Reading the interface of a minibinder for a DUF3558 protein

The target is a DUF3558 domain-containing protein from Amycolatopsis sp. WAC 01375, or possibly just one domain of it. The site takes in a helix near its N-terminus, the loop that follows, and an exposed strand further along the chain.

Target sequence: MTTLLDGIRRNVAQGPRSMPVHSYPAPYDLVADPCAAFPAEVFTTITERPTDGLQRDLFSLSETPGSKHNSVEMRCDRAGQVALSEGIAPSVTVSQTVLSVPDPAAAIASVREQCDFSQGEPLSRPIGEASCGDFGADGGQVLFQSGRAMVRISLIAAKTDPATTRENLLKGAEAVYARLTPSP

Starting binder, 71 residues: MEYLKIIAPDLSDEELEEIYDIFKENGNDPVLDLEKRSVSVIIEYNLGSDLYSDATDVKNLRIETERREPQ

Here is the predicted structure of the unmutated complex.
């Protein structure tokens, strides 16, 4: 019997015990919730469209005892509304990958490695201690470091021109970063 | 209302069946998929985020949720 089964049994029988507070297992427990950092208003900043009113979360734990490469992925997906004649609705994903190693240097190195591998371009306004972008005709992504996390923001099926899309995605990435790293 | 999907490839068939039974016994209509190693269900309250801290001893666990935001 796993702690997960005990948790399901407890919570289903009693319902939510309190207002949800994202509480991740150690050593990931100090990492901000990407959906809190990516509210519907940021989706609209990026896409110039309202959301469809749905929020999709992912929590993914990948651990091998003794491994330095253990990680958690936390993802928040939002999609927009379009008329049927407009084709595929825009979607934006904020994905946060957190390594079990607490030193921010690991996240910085991971972003730099991914940026080199993908041949990402420097951002016109850098984010975190490492960042890059990859922009196309109808979307793109921004990758940056925030604390212990490598953060990727991806846009698919943009409905604005490429120059507007690039600036809006950068503005959205800055807004997410600010929420992940609130000023003292 | 939340759509919840728990994907746990490292749980046994019996453990996945137990998850299914827990939801079923509490008046829900879960779906068990032993080939994909998942249990999914629509529930009346937000559960998925309450499970994250309880996931510490299950490797390769994925918890997906979809919910309608308030107003």
């Amino acid at each position: 019997m796993t702690t997960l089964l005990d948790g399901i049994r407890r919570n289903v029988a009693q319902g939510p015990r309190s207002m949800p507070v994202h509480s991740y297992p150690a050593p990931y427990d100090l990492v901000a919730d990407p959906c809190a950092a990516f509210p519907a208003e940021v989706f609209t900043t990026i896409t110039e469209r309202p959301t469809d009113g749905l929020q999709r979360d992912l929590f993914s734990l990948s651990e091998t005892p003794g491994s330095k490469h253990n990680s958690v992925e936390m993802r928040c997906d939002r999609a927009g509304q379009v008329a049927l004649s407009e084709g595929i609705a825009p979607s934006v994903t904020v994905s946060q990958t957190v390594l079990s190693v607490p030193d921010p240097a690991a996240a910085i190195a991971s972003v730099r490695e991914q940026c080199d591998f993908s041949q990402g371009e420097p951002l016109s306004r850098p984010i975190g201690e490492a960042s890059c972008g990859d922009f196309g005709a109808d979307g793109g992504q921004v990758l940056f470091q925030s604390g212990r996390a490598m953060v990727r923001i991806s846009l698919i099926a943009a409905k604005t021109d490429p120059a507007t899309t690039r600036e809006n995605l950068l503005k959205g990435a800055e807004a997410v970063y600010a929420r992940l790293t609130p000023s003292p | 209302m939340e759509y919840l999907k728990i994907i746990a490839p490292d749980l046994s068939d019996e453990e996945l069946e137990e998850i299914y039974d827990i939801f079923k016994e509490n008046g829900n209509d879960p779906v068990l998929d032993l080939e994909k190693r998942s249990v999914s269900v629509i529930i009346e309250y937000n559960l998925g985020s309450d499970l994250y801290s309880d996931a510490t001893d299950v490797k390769n666990l994925r918890i997906e949720t979809e919910r309608r935001e308030p107003q």

At the start, the binder's first helix lies against L5, I8, R9 and V12 of the target helix. Its second helix and the neighboring loops reach both that helix and the target loop from G15 to P25. Its last strand pairs with the target strand from Q55 to L61. Every structure and every effect on binding described here is computed, not measured. Edits always refer to the binder, and each design is built on and compared with the running best.

If I6F and L61A are introduced together, binding is predicted to weaken. F6 rests on target I8 much as the isoleucine did. Binder L61, however, had packed against target L4 and made a backbone hydrogen bond with target L61, and alanine keeps neither. Binder E18 also loses its salt bridge to target R9. The lost leucine is the likelier cause, though the edits are not separated.

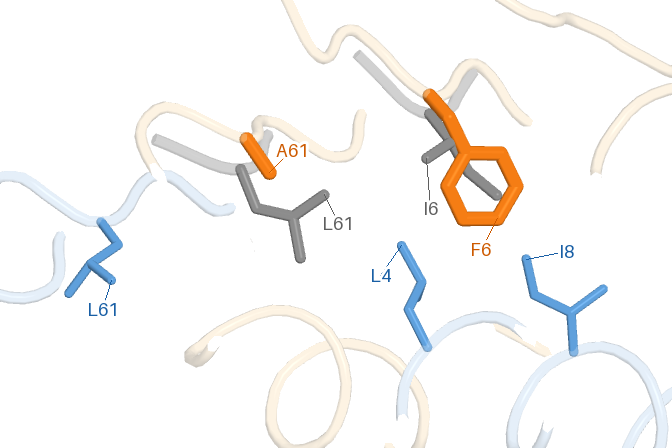
L61A and I6F near target L4, I8 and L61, with old side chains gray, new ones orange and target residues blue. The close-ups each come from a single predicted structure, whose polar contacts are dashed; the text counts only contacts that most of the models share.

For E66I, the model expects binding to hold about level. This position on the last strand gives up a salt bridge to target R56, but isoleucine still packs against target L54 and R56. The charge pair seems dispensable, and the starting design remains the running best.

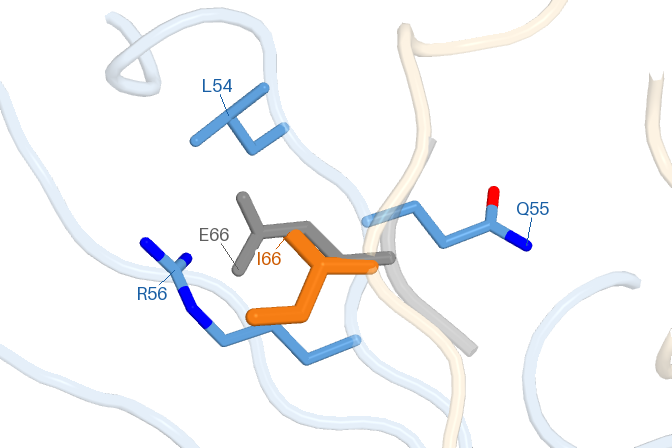
E66I beside target L54, Q55 and R56.

When it comes to N28Y, D50T, T65S and E66I together, predicted binding gets better. In a binder loop, Y28 packs on target V12, which asparagine only grazed. In the second helix, T50 packs against target V21 and makes a backbone hydrogen bond to it, where aspartate had little contact. S65 preserves the threonine's hydrogen bonds to target D57, and I66 rests on target R56. The new contacts at 28 and 50 are plausible sources of the gain, but this design cannot apportion credit. All four edits are carried forward.

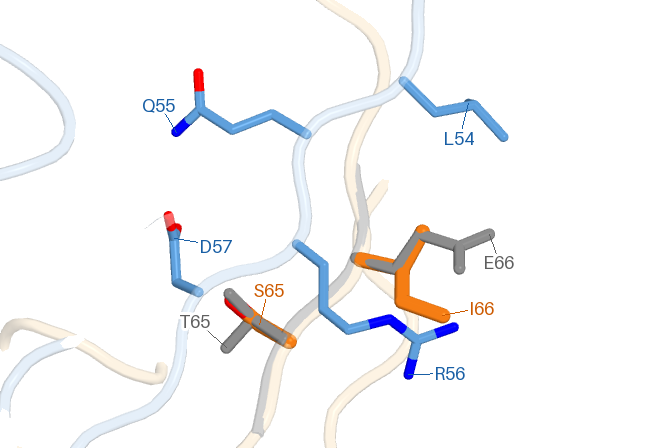
E66I and T65S alongside target L54, Q55, R56 and D57.

Introduce I43F and you get a predicted decline in binding. The isoleucine, on the binder's third strand, has no consistent contact with the target, while phenylalanine reaches target V12. Elsewhere, binder S49 comes away from target H22. These contacts do not really explain the decline, and I43 stays.

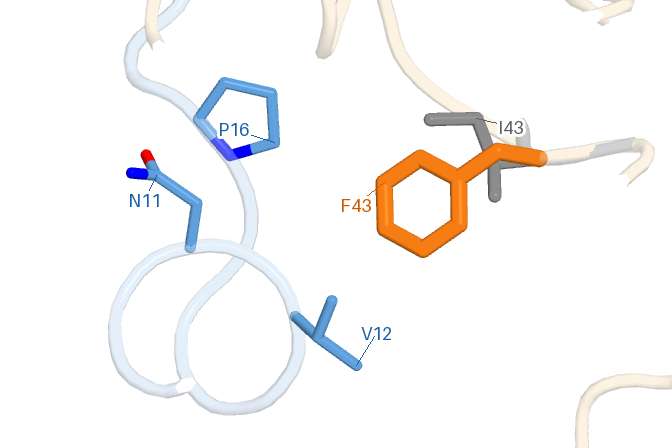
I43F near target N11, V12 and P16.

With E18F, D54K, V58I and L61K, the computed verdict is a severe impairment. The model no longer places the binder reliably, so only the old contacts can guide us. Binder E18 and D54 formed salt bridges with target R9 and R10, and binder V58 and L61 packed on target L4. Removing both acids while bringing lysines toward an arginine and a leucine looks like a poor chemical match, though no single edit can be blamed.

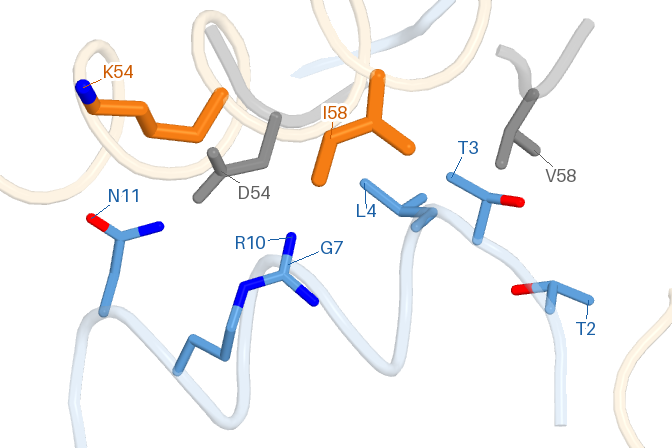
D54K and V58I with target T2, T3, L4, G7, R10 and N11.

For L47S, binding is expected to fall. This leucine in the second helix packs against target N11, and serine makes no lasting contact. Binder S49 and D54 also lose their packing on target H22 and T3. A larger nonpolar side chain here probably helps seat the whole helix, so the leucine is kept.

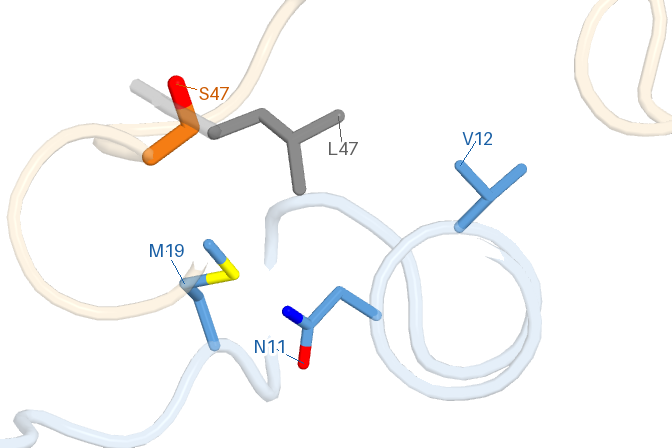
L47S near target N11, V12 and M19.

As for T50D, which restores the starting residue, predicted binding gets worse. The packing and backbone hydrogen bond with target V21 disappear, and aspartate only brushes target N11, R17 and P20. A new backbone bond from binder S53 to target S23 does not compensate. This isolates threonine as a useful part of the earlier group of edits, perhaps because it is uncharged and offers a methyl group for packing. T50 stays.

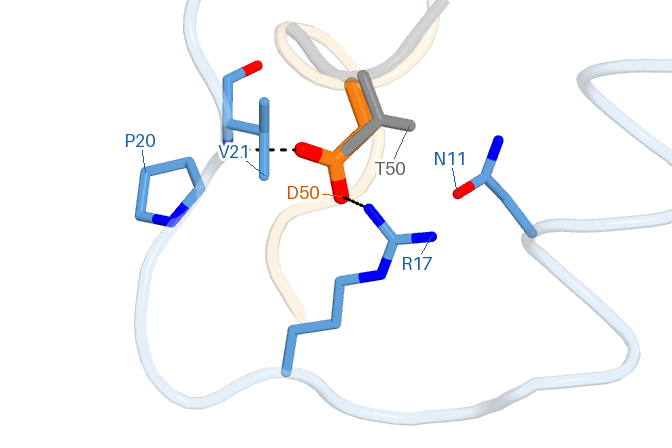
T50D among target N11, R17, P20 and V21.

Introduce I63E and modelled binding drops sharply, with no dependable pose for the complex. Binder I63 sits in the paired strand, packing against target F59 while hydrogen bonding to its backbone. Glutamate could make the same backbone bond in principle, so the likely trouble is a charge placed against the aromatic ring. The isoleucine is retained.

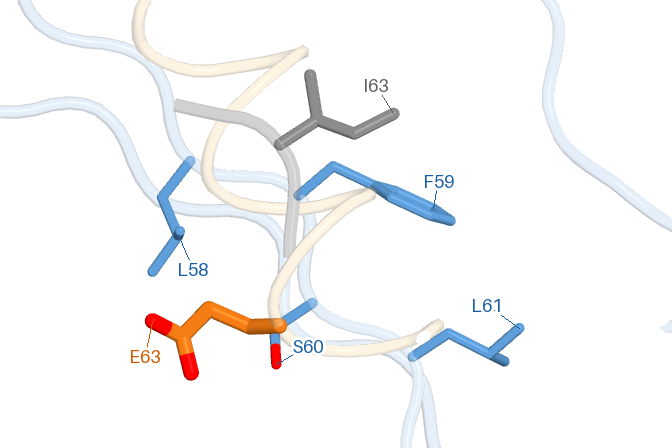
I63E, overlaid on the earlier design's pose, with target L58, F59, S60 and L61.

If I19M and I22R are made in the first helix, the prediction is weaker binding. Methionine keeps the contacts with target L5 and I8. Arginine still touches target I8 and R9 but loses target V12, and it brings a positive charge close to R9. That makes I22R the more suspect edit, although neither is tested alone. Both are dropped.

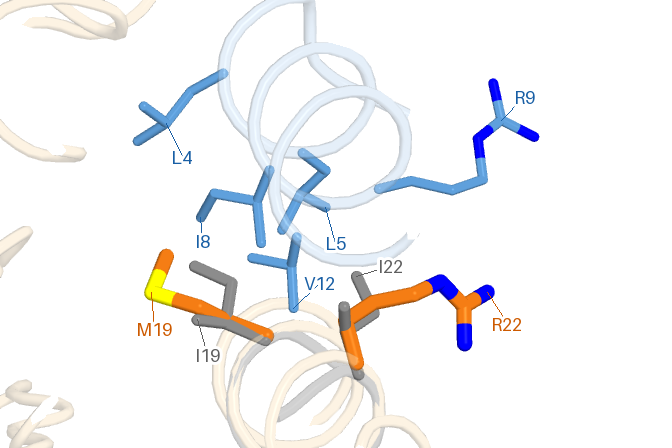
I22R and I19M facing target L4, L5, I8, R9 and V12.

For E15F, N26M, V58F and R67N, the model expects binding to fall a long way. F15 and M26 keep the old contacts with target L5 and V12, while F58 keeps target L4 but loses T2. N67 retains the backbone bond to target Q55 but cannot replace arginine's salt bridge to target D57. The first helix also seems to shift, since binder E18, I19 and I22 lose contact with target R9, L5 and V12, respectively. The damage may well be shared, and none of the edits is kept.

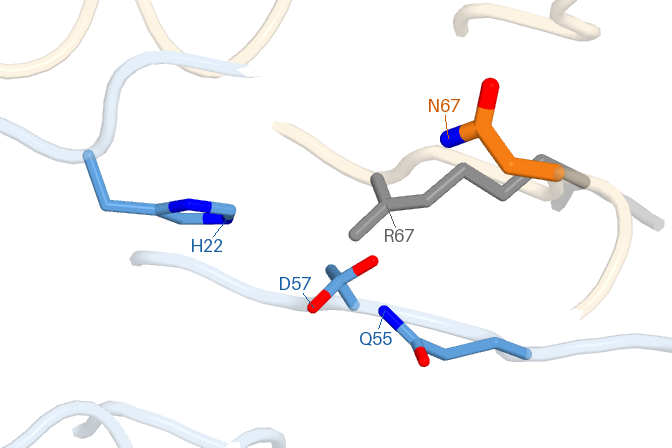
R67N near target H22, Q55 and D57.

When it comes to Y52R with I63V, computed binding gets worse. Binder Y52 lies against target S23, Y24 and F59. Arginine keeps the aromatic neighbors and adds a hydrogen bond to target H22, but leaves S23. Valine preserves the packing and backbone bond with target F59. With so much retained, the contacts give no clear cause, though both replacements may cover F59 less well. The running best is unchanged.

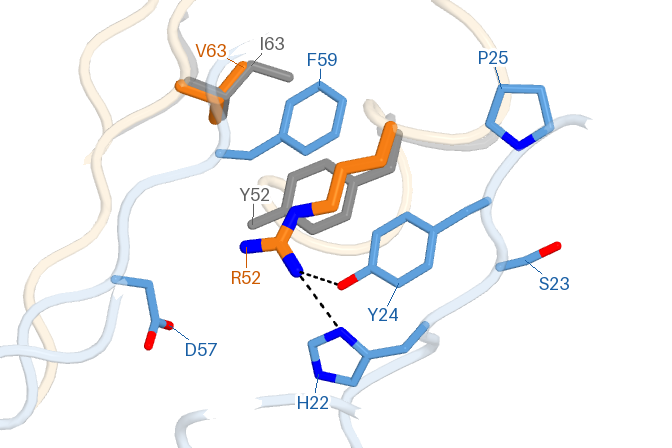
Y52R and I63V with target H22, S23, Y24, P25, D57 and F59.

Introduce T56S and you get a predicted improvement in binding. In the loop after the second helix, threonine packed on target P25, which serine hardly reaches. The gains are nearby: binder S53 packs on target S23 and bonds to its backbone, and binder K59 makes a backbone bond to target E63, although binder N60 loses its bond to target L61. Removing the methyl group may let the loop settle more comfortably. This becomes the running best.

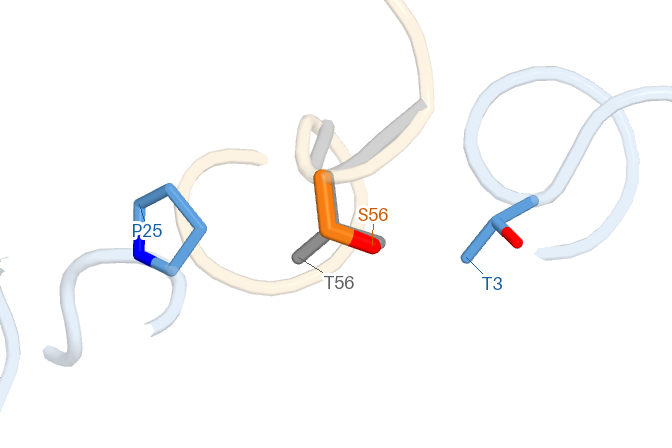
T56S near target T3 and P25.

If S49F, A55L, R62S and R67Y go in together, predicted binding is badly impaired and the pose becomes uncertain. Before the edits, binder S49 hydrogen bonded to the backbone of target V21, A55 sat just at the edge of target P25, F59 and L61, R62 packed on target S60, and R67 paired with target D57. Crowding at 55 or the lost salt bridge could each contribute, but the effects cannot be separated. All are discarded.

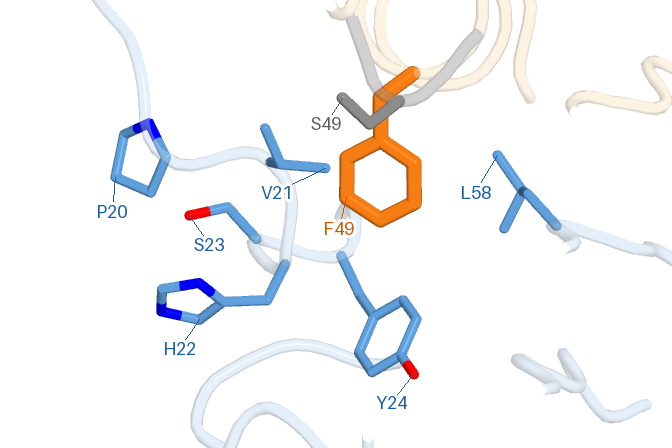
S49F with target P20, V21, H22, S23, Y24 and L58.

For E15L with F23R, binding is expected to fall steeply. L15 scarcely reaches target L5, and R23 gives up the phenylalanine's packing on target I8 and V12. Neighboring binder I22 loses those same partners. A charge on this hydrophobic face probably loosens the helix pairing, although E15L may contribute. Neither edit is kept.

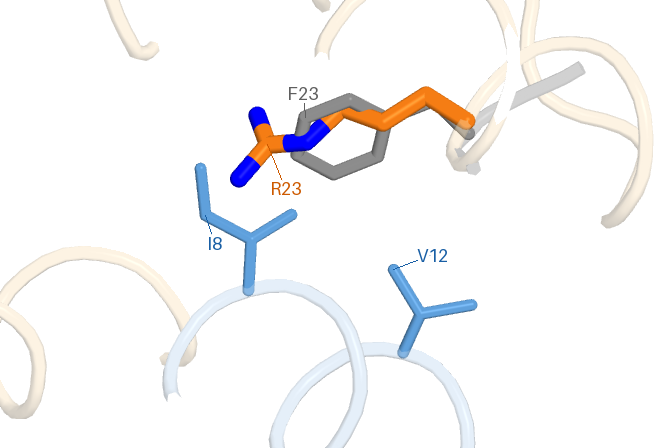
F23R opposite target I8 and V12.

As for S49F on its own, predicted binding gets worse. The ring packs on target P20 and H22, but the serine's hydrogen bond to target V21 is gone, as is the packing of binder T50 on V21. The trade seems unfavorable in this setting, and the running best stands.

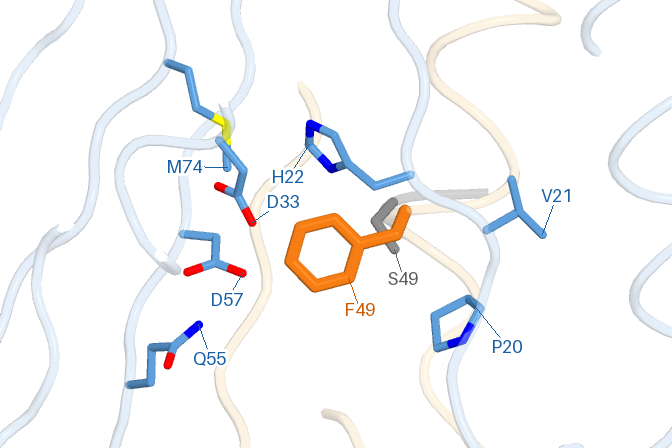
S49F with target P20, V21, H22, D33, Q55, D57 and M74.

Introduce E44K together with S49F and modelled binding improves. F49 again replaces the hydrogen bond to target V21 with packing, this time on P20 alone. Binder R62 gains contact with target L58, while binder N46 and T50 lose their packing on target P20 and V21. Comparison with the previous design shows that E44K makes the difference when F49 is present, yet neither glutamate nor lysine at this loop position holds a contact with the target. The effect may be indirect or electrostatic, and whether F49 is needed remains unknown. Both edits are carried forward.

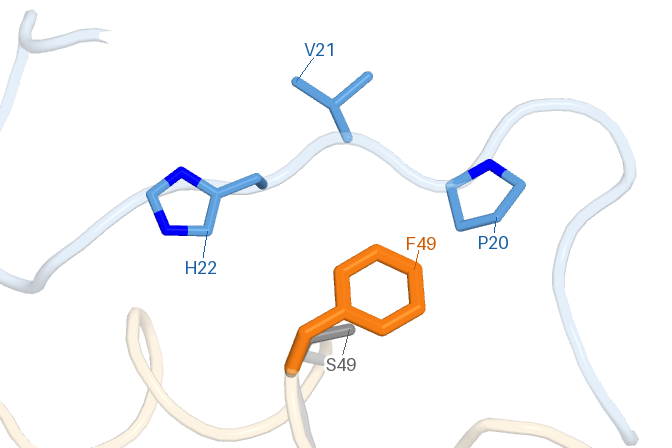
S49F beside target P20, V21 and H22.

If Y45R, L51V, R62I and R68N are introduced, the computed verdict is a large loss of binding. Binder Y45 had hydrogen bonded to the backbone of target N11 and V12 and packed on target G15 and P16; arginine does none of this. V51 keeps target I8, I62 keeps target L58 but loses S60, and N68 largely lets go of target L54. Binder L47 and F49 also move to different partners. Losing the tyrosine is the most conspicuous change, though it is not isolated, and the edits are dropped.

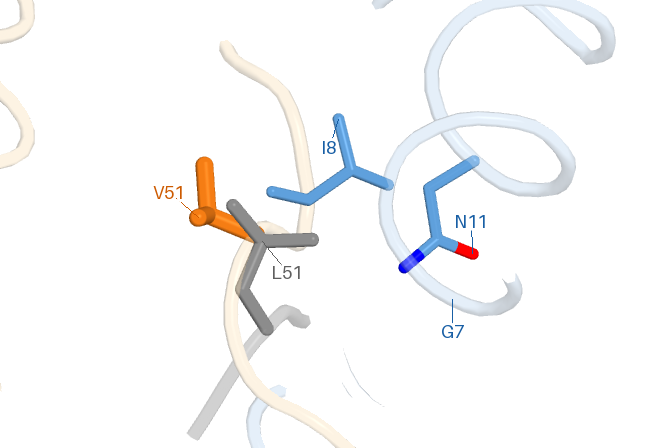
L51V near target G7, I8 and N11.

The best design overall carries N28Y, E44K, S49F, D50T, T56S, T65S and E66I. It is predicted to bind far better than the start, with a confidently modelled interface in which binder T50 now hydrogen bonds to target N11.

Final sequence: MEYLKIIAPDLSDEELEEIYDIFKENGYDPVLDLEKRSVSVIIKYNLGFTLYSDASDVKNLRIESIRREPQ

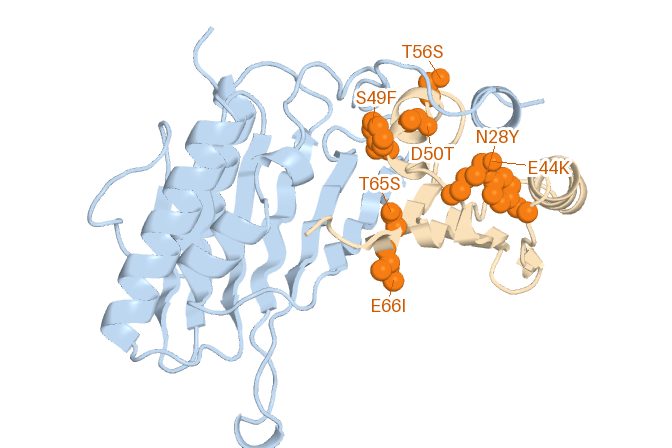
The whole final complex, with the target pale blue, the binder pale orange and side chains that differ from the start as orange spheres.

What the predictions favor is hydrophobic cover for the target helix, joined to a paired strand. Binder I19, I22, F23 and L61 cover target L4, L5, I8 and V12, while the ring and hydroxyl of binder Y45 hold the helix end. Single edits give the firmest guidance: a nonpolar side chain at 63 against target F59, leucine over serine at 47, threonine over aspartate at 50, serine over threonine at 56, and isoleucine over phenylalanine at 43. Position 66 accepts either glutamate or isoleucine, and phenylalanine at 49 is favored only in the company of K44.

On the less direct evidence of combined edits, the predictions also favor tyrosine at 52 beside target Y24 and F59, acids at 18 and 54 facing target R9 and R10, and arginine at 67 facing target D57. The main things to avoid are charges in the hydrophobic contacts at binder 22, 23, 61 and 63, and the assumption that a bigger side chain with a new contact must help.